# Mutations at the interface of an antibody Fv with Thermus FliJ

Target, the flagellar protein FliJ from Thermus: MWRTTRDPDALRASFIALREAVRRKALALEARYERKRRPLERARQEFLQLLEHLRQQGAEGRYPASLLKPALMREELRLKHLEAELSRLEDNFRKQVALLWTRARAKAARTMARAGINLDLDELFPEGKE

Starting antibody Fv: VH: EVQLQQSGAELVKPGASVKLSCTASGFKFYRGYAHWVKQRPEQGLEWIGRIWLYPRYDKYDPKFQGKATITADTSSNTAYLQLSSLTSEDTAVYYCARQRGLEYWGQGTTLTVSS VL: DIVLTQSQKFMSTSVGDRVSVTCKASQNVGDDLAWYQQKPGQSPKALIYSASLRLSGVPDRFTGSGSGTDFTLTISNVQSEDLAEYFCQQDVGLTFTFGGGTKLEIK

Predicted complex (target, then binder):
């Protein structure tokens, strides 16, 4: 609940409450991101283990060279695609959190302008500082 | 090759504050988490918290809320750990670690709080 | 609020032996458990993620097993360079917790 007030202490308290609400939303976004990330990271580790196994088989002479190179290239491409997906997932999460903080700072700036009060937004909302 | 270089050993008096640093190099990918971990022989490893370097977003173990503050400077790829109101229980080695799974570790910084 | 208990603080073994380090979680953590090795004077090093996935460069004599609440790191054919402290770690949720550690001595 936003109120226009000329009391700087009351306004500061409302911004502290807003920051805590945004932190709770950011934590929820992080939890969703982690739930999506974990199976992809598990798959990445499995591909890395397969690549290590194939390279070891080749070094021991247990795998024909003509078959090894195409197999390694195939698995390396699959790994590269998976890593790109992990990057996109992280970038989307970062964007969502940044937007939460940008919106909170904009709301606080409007409220301060209406109240004629000038509080330090970087002190109150450090998470949104670039 | 990824390297995490931590600031040097500190000897401080009780009641003071200290700020430790951790600078990463060799990263060719996106910015990720920077974590801080405390180690005392009888307490093992304790996760203090982490910060996302851009946008800045920090989270702490409840035991360290009010004691520890984690900050970052994205232009220099540096994370910081500030510890306040130091006591003998803050005497420890402090490690920074980077990325989601603590994949990269710094060399550690020894903090001694002498009474 | 998840507690990881490594019930044996010290273990002693010989080169060539098989040793198992255990870790018990106070709550179900699924497969979200990692193992770290810390040699004397060194920083911790990750060995195993997701309970059983060995990281690149980690010798295959290190094996992780278990799920839920009971986890084991097994070192087969122990070598003198395996002298270290071993920690389990969980990352369920958004906070990280370490076990108390198990120091492995090599006779």
């Amino acid at each position: 609940m936003w109120r226009t007030t000329r009391d700087p202490d009351a306004l500061r308290a409302s911004f502290i409450a807003l920051r805590e609400a945004v932190r709770r939303k950011a934590l929820a976004l992080e939890a969703r991101y982690e739930r999506k990330r974990r199976p992809l990271e598990r798959a990445r580790q499995e591909f890395l283990q397969l690549l290590e196994h194939l390279r070891q088989q080749g070094a021991e002479g247990r795998y024909p060279a003509s078959l090894l190179k195409p197999a390694l290239m195939r698995e390396e491409l699959r790994l590269k695609h998976l890593e790109a997906e992990l990057s996109r997932l992280e970038d989307n999460f970062r964007k969502q959190v940044a937007l939460l903080w940008t919106r909170a700072r904009a709301k606080a700036a409007r409220t301060m302008a209406r109240a004629g009060i000038n509080l330090d937004l970087d002190e109150l909302f450090p998470e949104g500082k670039e | 090759e990824v390297q995490l270089q931590q600031s040097g050993a500190e000897l401080v008096k009780p009641g003071a504050s200290v700020k430790l640093s951790c600078t990463a190099s060799g990263f060719k990918f996106y910015r990720g988490y920077a974590h801080w971990v405390k180690q005392r022989p009888e307490q093992g490893l304790e996760w203090i918290g982490r910060i996302w370097l851009y946008p800045r977003y920090d989270k702490y173990d409840p035991k360290f809320q009010g004691k520890a503050t984690i900050t970052a400077d994205t232009s220099s790829n540096t994370a910081y750990l500030q510890l306040s109101s130091l006591t003998s229980e803050d005497t420890a080695v402090y490690y920074c670690a980077r990325q989601r799974g603590l994949e990269y570790w710094g060399q550690g910084t020894t903090l001694t709080v002498s009474s | 609020d998840i507690v990881l208990t490594q019930s044996q603080k010290f273990m002693s073994t010989s080169v060539g032996d098989r040793v198992s380090v255990t870790c018990k979680a106070s709550q179900n953590v699924g497969d979200d458990l990692a193992w770290y090795q810390q040699k004397p004077g060194q920083s911790p090093k990750a060995l195993i993620y997701s309970a059983s996935l060995r990281l690149s460069g980690v010798p295959d004599r290190f094996t992780g097993s278990g799920s839920g609440t009971d986890f084991t790191l097994t070192i087969s054919n122990v070598q003198s360079e395996d002298l270290a402290e071993y920690f389990c770690q969980q990352d369920v949720g958004l906070t990280f917790t370490f076990g108390g550690g198990t120091k492995l001595e090599i006779k």

The Fv lies across a largely helical surface of FliJ. Binder residues carry the prefix H: (heavy chain) or L: (light chain), and target residues have none. Numbering is sequential along each chain and follows no antibody scheme. Every structure and outcome here reflects a computed view of the interface, not a laboratory measurement.

CDR-H2 covers a patch formed by A26, L27, F93, R94 and A98. Beside it, E30 takes a salt bridge from H:R50 and a hydrogen bond from H:Y33, while H:R100 of CDR-H3 lies against R37. The light chain meets a basic stretch, where L:D32 pairs with R38 and L:D31 with R42.

Each variant is made from, and compared with, the best design so far, called the reference.

## H:Y54->V

The modelled interface is essentially unchanged, and the starting design remains the reference. In CDR-H2, H:Y54 makes a backbone hydrogen bond with R94 and rests against E130. Valine keeps the bond and loses the E130 contact, while L:L94 gains packing with E34. The ring therefore appears dispensable.

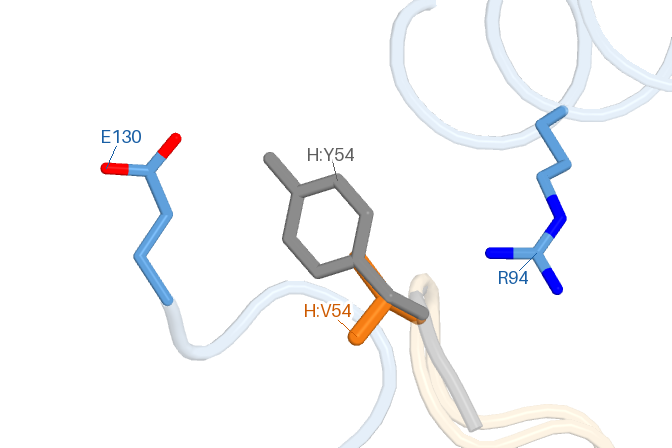
H:Y54->V beside R94 and E130, with the old side chain in gray, the new one in orange and target residues in blue. Dashes in these pictures mark polar contacts in a single prediction; the discussion ignores those that don't recur across predictions.

## H:W52->F

This mutation is predicted to stabilize the complex, and the variant becomes the reference. The CDR-H2 tryptophan lies against E90, F93 and R94, and phenylalanine retains the latter two. In CDR-H1, H:Y30 gains packing and a backbone hydrogen bond with R94, and H:R31 trades its proximity to the like-charged R94 for a hydrogen bond to S87. The smaller ring may let the neighboring loop settle more favorably.

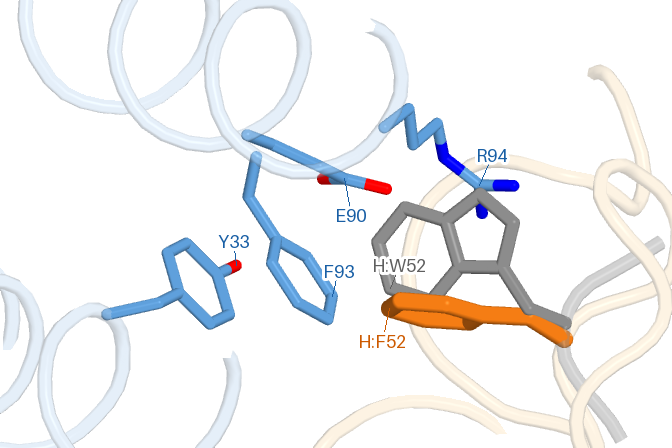
H:W52->F with target residues Y33, E90, F93 and R94.

## H:P55->R/H:D58->L

The modelled interface deteriorates sharply, and neither mutation is kept. In the reference, H:P55 sits against R94, V97 and A98, and H:D58 holds R23 through a salt bridge and a backbone hydrogen bond. The variant cannot be placed reliably, so its contacts are unknown. Either CDR-H2 change could be costly: arginine brings positive charge toward R94, and leucine cannot form the salt bridge.

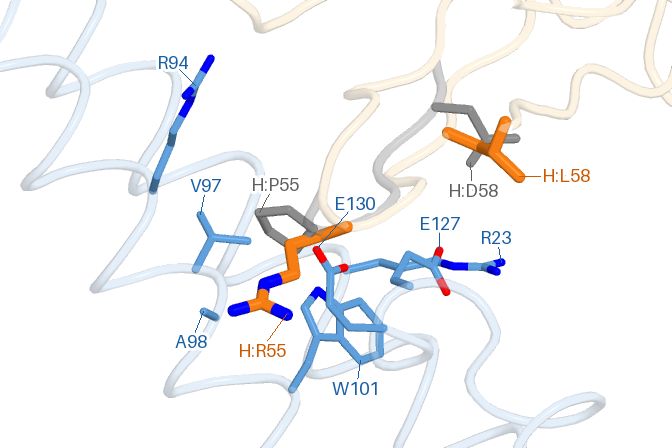
H:P55->R/H:D58->L with R23, R94, V97, A98 and nearby target residues.

## H:Y54->T

Threonine is predicted to destabilize the complex, so tyrosine stays. No dependable binding geometry emerges to show what becomes of the R94 hydrogen bond or the E130 contact. Valine has nearly the same shape and is tolerated, which suggests that the difficulty is a polar hydroxyl close to the backbone, more than the missing ring.

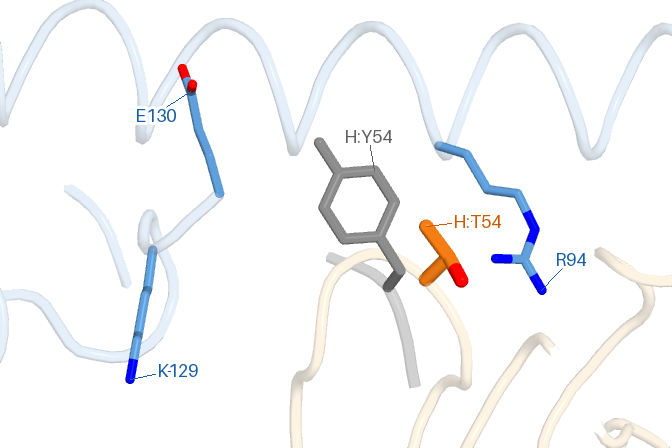
H:Y54->T near R94, K129 and E130.

## H:P55->Y

On its own, this mutation is predicted to destabilize the complex greatly, and it is discarded. Proline fits against R94, V97 and A98, whereas the tyrosine variant has no well-defined position on the target. Proline is compact and restricts the backbone, so a large aromatic replacement may both crowd the helix and loosen CDR-H2.

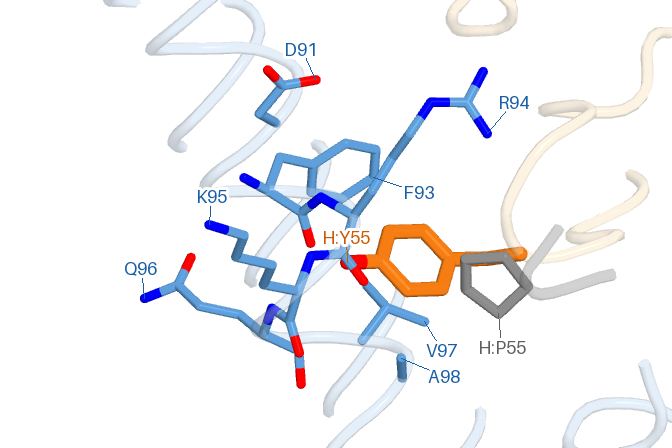
H:P55->Y laid onto the reference pose, with target residues including R94, V97 and A98.

## L:D32->Q/L:Y49->W

The modelled interface improves, and both mutations enter the reference. In CDR-L1, glutamine replaces the aspartate's salt bridge to R38 with packing against the same residue. In the framework, L:Y49 has no consistent target contact, but tryptophan reaches E41 and Q45. Backbone hydrogen bonds from H:Y30 to R94 and from L:D91 to R38 are lost. The new packing may outweigh these losses, though neither mutation can be credited individually.

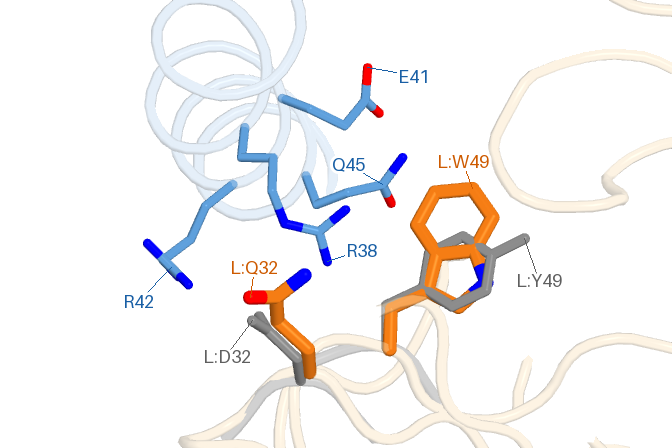
L:D32->Q/L:Y49->W with R38, E41, R42 and Q45.

## H:R100->W/L:L55->N

A large destabilization is predicted, and the reference stands. H:R100 forms a salt bridge with E34 and lies against R37 despite their shared charge, while L:L55 in CDR-L2 contacts Q45. The variant's placement is too uncertain to assign contacts. A bulky indole among charged residues is a plausible cause, but so is the loss of the leucine's nonpolar surface.

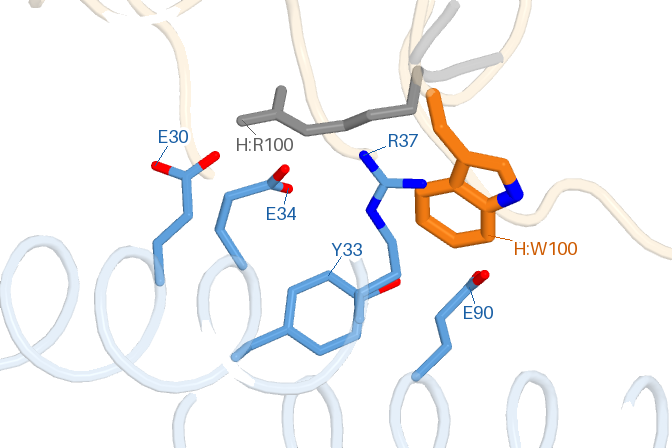
H:R100->W superimposed on the reference pose, with target residues E30, Y33, E34, R37 and E90.

## L:W49->Q

Predicted stability stays about level, and tryptophan is retained. Glutamine only grazes E41 and Q45, where the indole packs. Elsewhere, H:Y57 gains contact with F93 and L:L94 loses contact with E34. The indole's packing thus seems unnecessary. This hints that L:D32->Q matters in the earlier pair, although removing L:Y49 could also have helped.

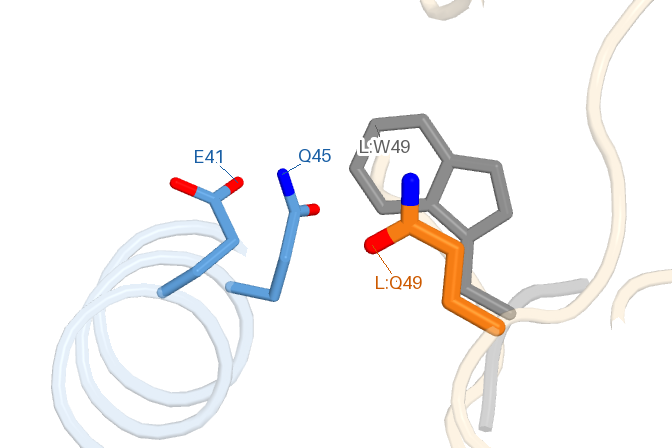
L:W49->Q beside E41 and Q45.

## L:L53->F/L:R54->S

With this CDR-L2 pair the modelled interface deteriorates, and it is dropped. Phenylalanine keeps the leucine's contacts with R42 and Q45 and adds E46, while serine preserves the backbone hydrogen bond to Q49. Across the interface, H:F52 loses a contact with E90 that it has in the current reference. These modest changes do not clearly explain the decline.

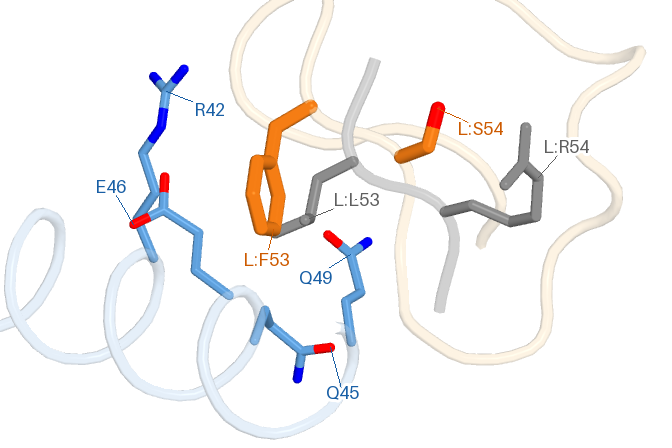
L:L53->F/L:R54->S with R42, Q45, E46 and Q49.

## H:P55->K/L:Q32->M

Together these mutations are predicted to destabilize the complex severely, and neither is carried forward. They replace the proline against R94, V97 and A98 and the glutamine against R38, and no reliable arrangement results. Lysine would free the backbone and add positive charge near R94, in keeping with the earlier results at this position. A cost from methionine cannot be excluded.

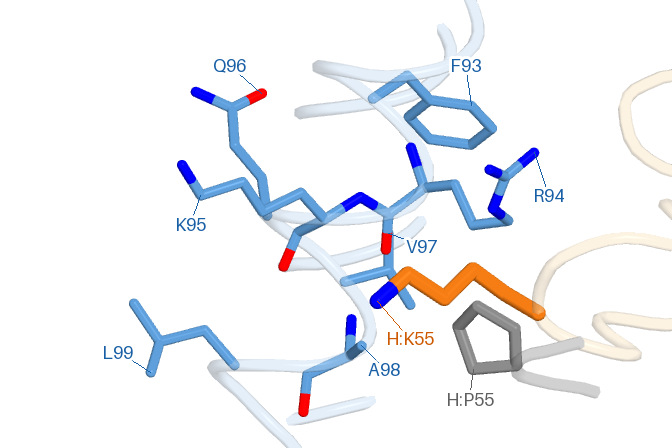
H:P55->K laid onto the reference pose, beside target residues F93 through L99.

## H:R31->P/H:P55->L

The modelled interface deteriorates markedly, leaving the reference unchanged. H:R31 in CDR-H1 sits near R94 and forms a salt bridge with the target's D91, whereas proline there only brushes E90. H:L55 still contacts R94 and V97 but loses A98. New packing of H:Y54 with R94 and a salt bridge from H:R100 to E90 do not compensate. Adding one proline and removing another may disturb both loops, and the two effects cannot be separated.

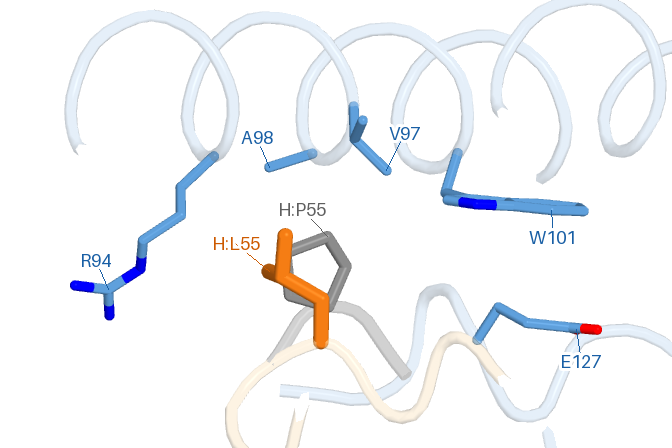
H:P55->L with R94, V97, A98, W101 and E127.

## H:Y57->F/L:L53->I

This pair is predicted to stabilize the complex and joins the reference. In CDR-H2, phenylalanine keeps the ring against A26, L27 and E30 but gives up the hydrogen bond to E30. Isoleucine contacts R42 and Q45, as leucine does. The contacts alone do not explain the gain. A less polar ring may suit A26 and L27, or isoleucine may fit its site better.

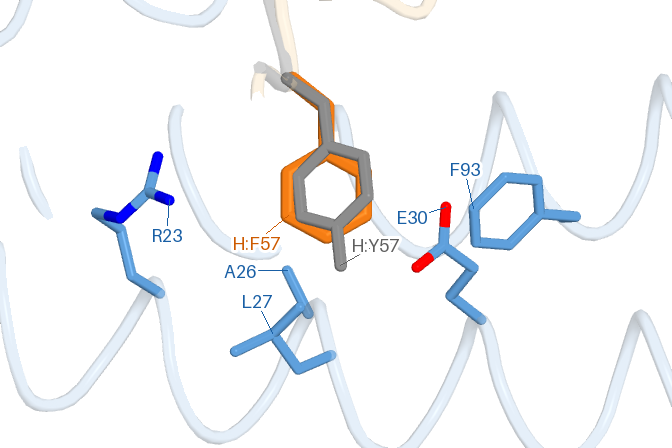
H:Y57->F with R23, A26, L27, E30 and F93.

## H:Y30->N

The modelled interface improves, making this variant the reference. The CDR-H1 tyrosine has by now regained its backbone hydrogen bond with R94, a residue that asparagine hardly reaches. The gains lie elsewhere: H:R56 makes a backbone hydrogen bond with W101, H:K59 meets L27, and H:R100 hydrogen-bonds to the target's Y33. Meanwhile, H:G32 loses its backbone bond to E90, and L:W49 loses contacts with R38 and R42. The benefit is probably indirect, perhaps a small shift in how the Fv sits.

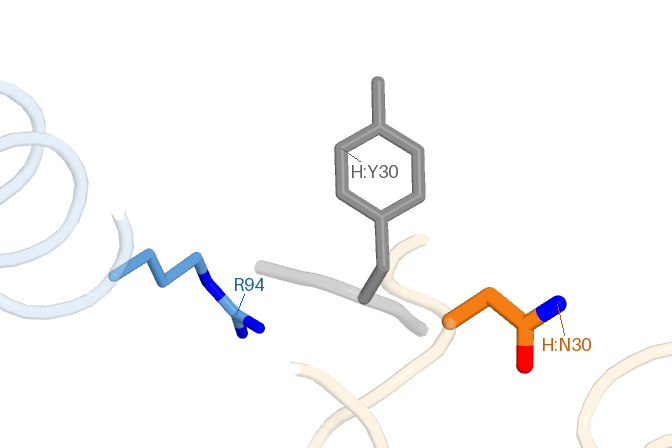
H:Y30->N beside R94.

## H:Y33->R/H:K59->L

The complex is predicted to be about as stable as before, and the pair is not adopted. H:Y33 in CDR-H1 packs and hydrogen-bonds with E30. Arginine forms salt bridges to both E30 and E34 but approaches the like-charged R37. Leucine keeps the lysine's contact with L27.

CDR-H1 also gains polar contacts with E90, D91 and R94, while H:F52 loses R94 and H:R56 loses W101 and E127. Gains in one loop appear to offset losses in the other.

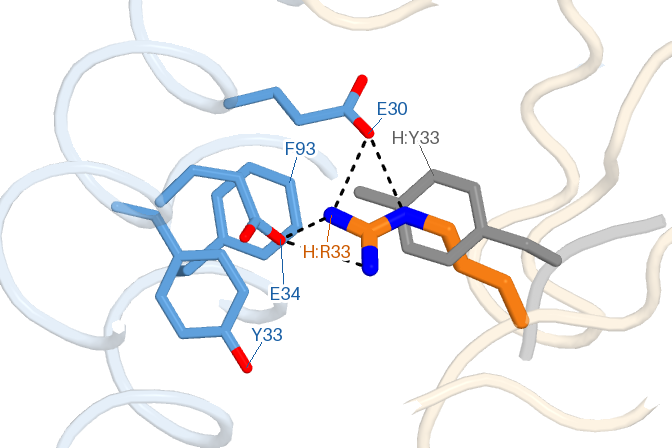
H:Y33->R with target residues E30, Y33, E34 and F93.

## H:F57->N/L:R54->N

Here the modelled interface deteriorates steeply, and both mutations are discarded. H:F57 spans A26, L27, E30, F93 and V97. Asparagine hydrogen-bonds to E30 and the backbone of A26, but packs only with A26. L:N54 gains a backbone hydrogen bond to Q49, which the arginine scarcely contacts in this reference. Among other shifts, the bonds from H:R56 to W101 and from H:R100 to Y33 disappear. Lost aromatic packing is the likelier cause, although no variant isolates it.

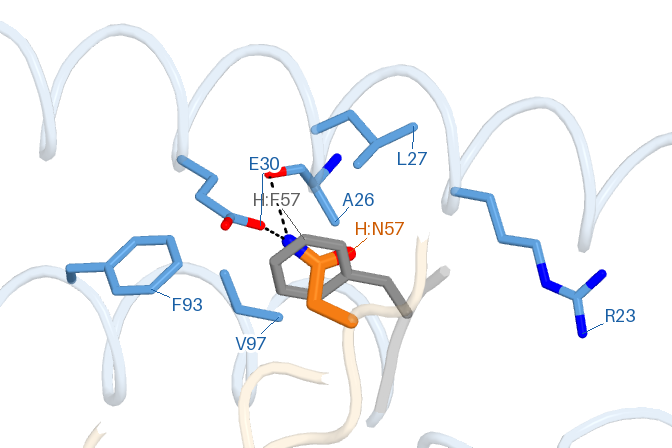
H:F57->N with R23, A26, L27, E30, F93 and V97.

## H:Y33->R/H:R100->N

The modelled interface holds roughly steady, so the reference is kept. Asparagine remains against R37 without a like charge, but loses the salt bridge to E34 and the hydrogen bond to the target's Y33. H:R33 replaces the tyrosine's E30 contacts with salt bridges to E30 and E34, and itself lies near R37. CDR-H1 again gains contacts as H:F52 and H:R56 lose some. The new arginine may take over the pairing with E34.

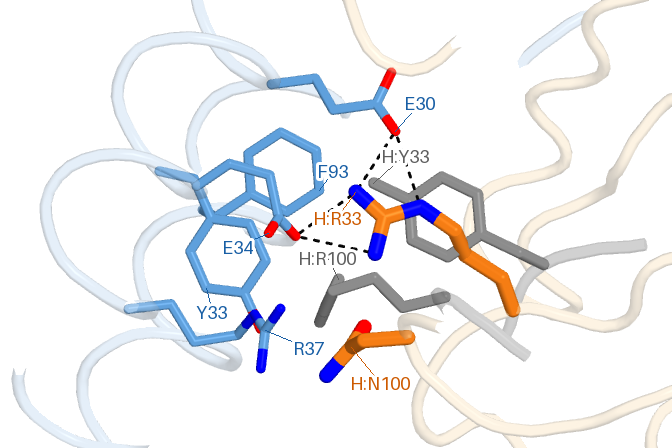
H:Y33->R/H:R100->N with target residues E30, Y33, E34, R37 and F93.

## The final design

The best design carries H:Y30->N/H:W52->F/H:Y57->F/L:D32->Q/L:Y49->W/L:L53->I. Its modelled interface is greatly improved over the start and is predicted with confidence.

Final sequence: VH: EVQLQQSGAELVKPGASVKLSCTASGFKFNRGYAHWVKQRPEQGLEWIGRIFLYPRFDKYDPKFQGKATITADTSSNTAYLQLSSLTSEDTAVYYCARQRGLEYWGQGTTLTVSS VL: DIVLTQSQKFMSTSVGDRVSVTCKASQNVGDQLAWYQQKPGQSPKALIWSASIRLSGVPDRFTGSGSGTDFTLTISNVQSEDLAEYFCQQDVGLTFTFGGGTKLEIK

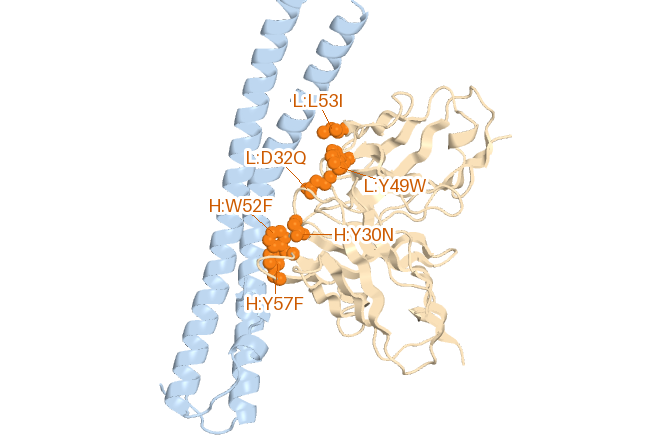
The whole final complex, with FliJ in pale blue, the Fv in pale orange and side chains that differ from the start as orange spheres.

## What the predictions favor against FliJ

The predictions favor a compact, largely nonpolar CDR-H2 over A26, L27, F93, R94, V97 and A98. Proline at H:55 is the most consistent preference: every variant replacing it fares far worse, although only tyrosine is tested alone. Phenylalanine is preferred to tryptophan at H:52 and, judging from paired mutations, to tyrosine or asparagine at H:57. H:54 accepts tyrosine or valine but disfavors threonine. In neighboring CDR-H1, asparagine is preferred to tyrosine at H:30.

Around this core, the favored design complements the target's charges. H:R50 and H:Y33 engage E30, and an arginine reaches E34 from H:100, a role that H:33 may also fill. L:D31 pairs with R38 and R42, and L:D91 with R38, while L:32 can be a neutral glutamine. An aliphatic residue at L:53 lies against R42 and Q45, and L:49 accepts tryptophan or glutamine.

The models argue against replacing H:P55 and, less certainly, against large aromatic residues at H:100 or L:53 and a small polar residue at H:57. Added hydrogen bonds or salt bridges bring no predicted gain in the variants that trade CDR-H2 packing on R94, V97 or A98 for them.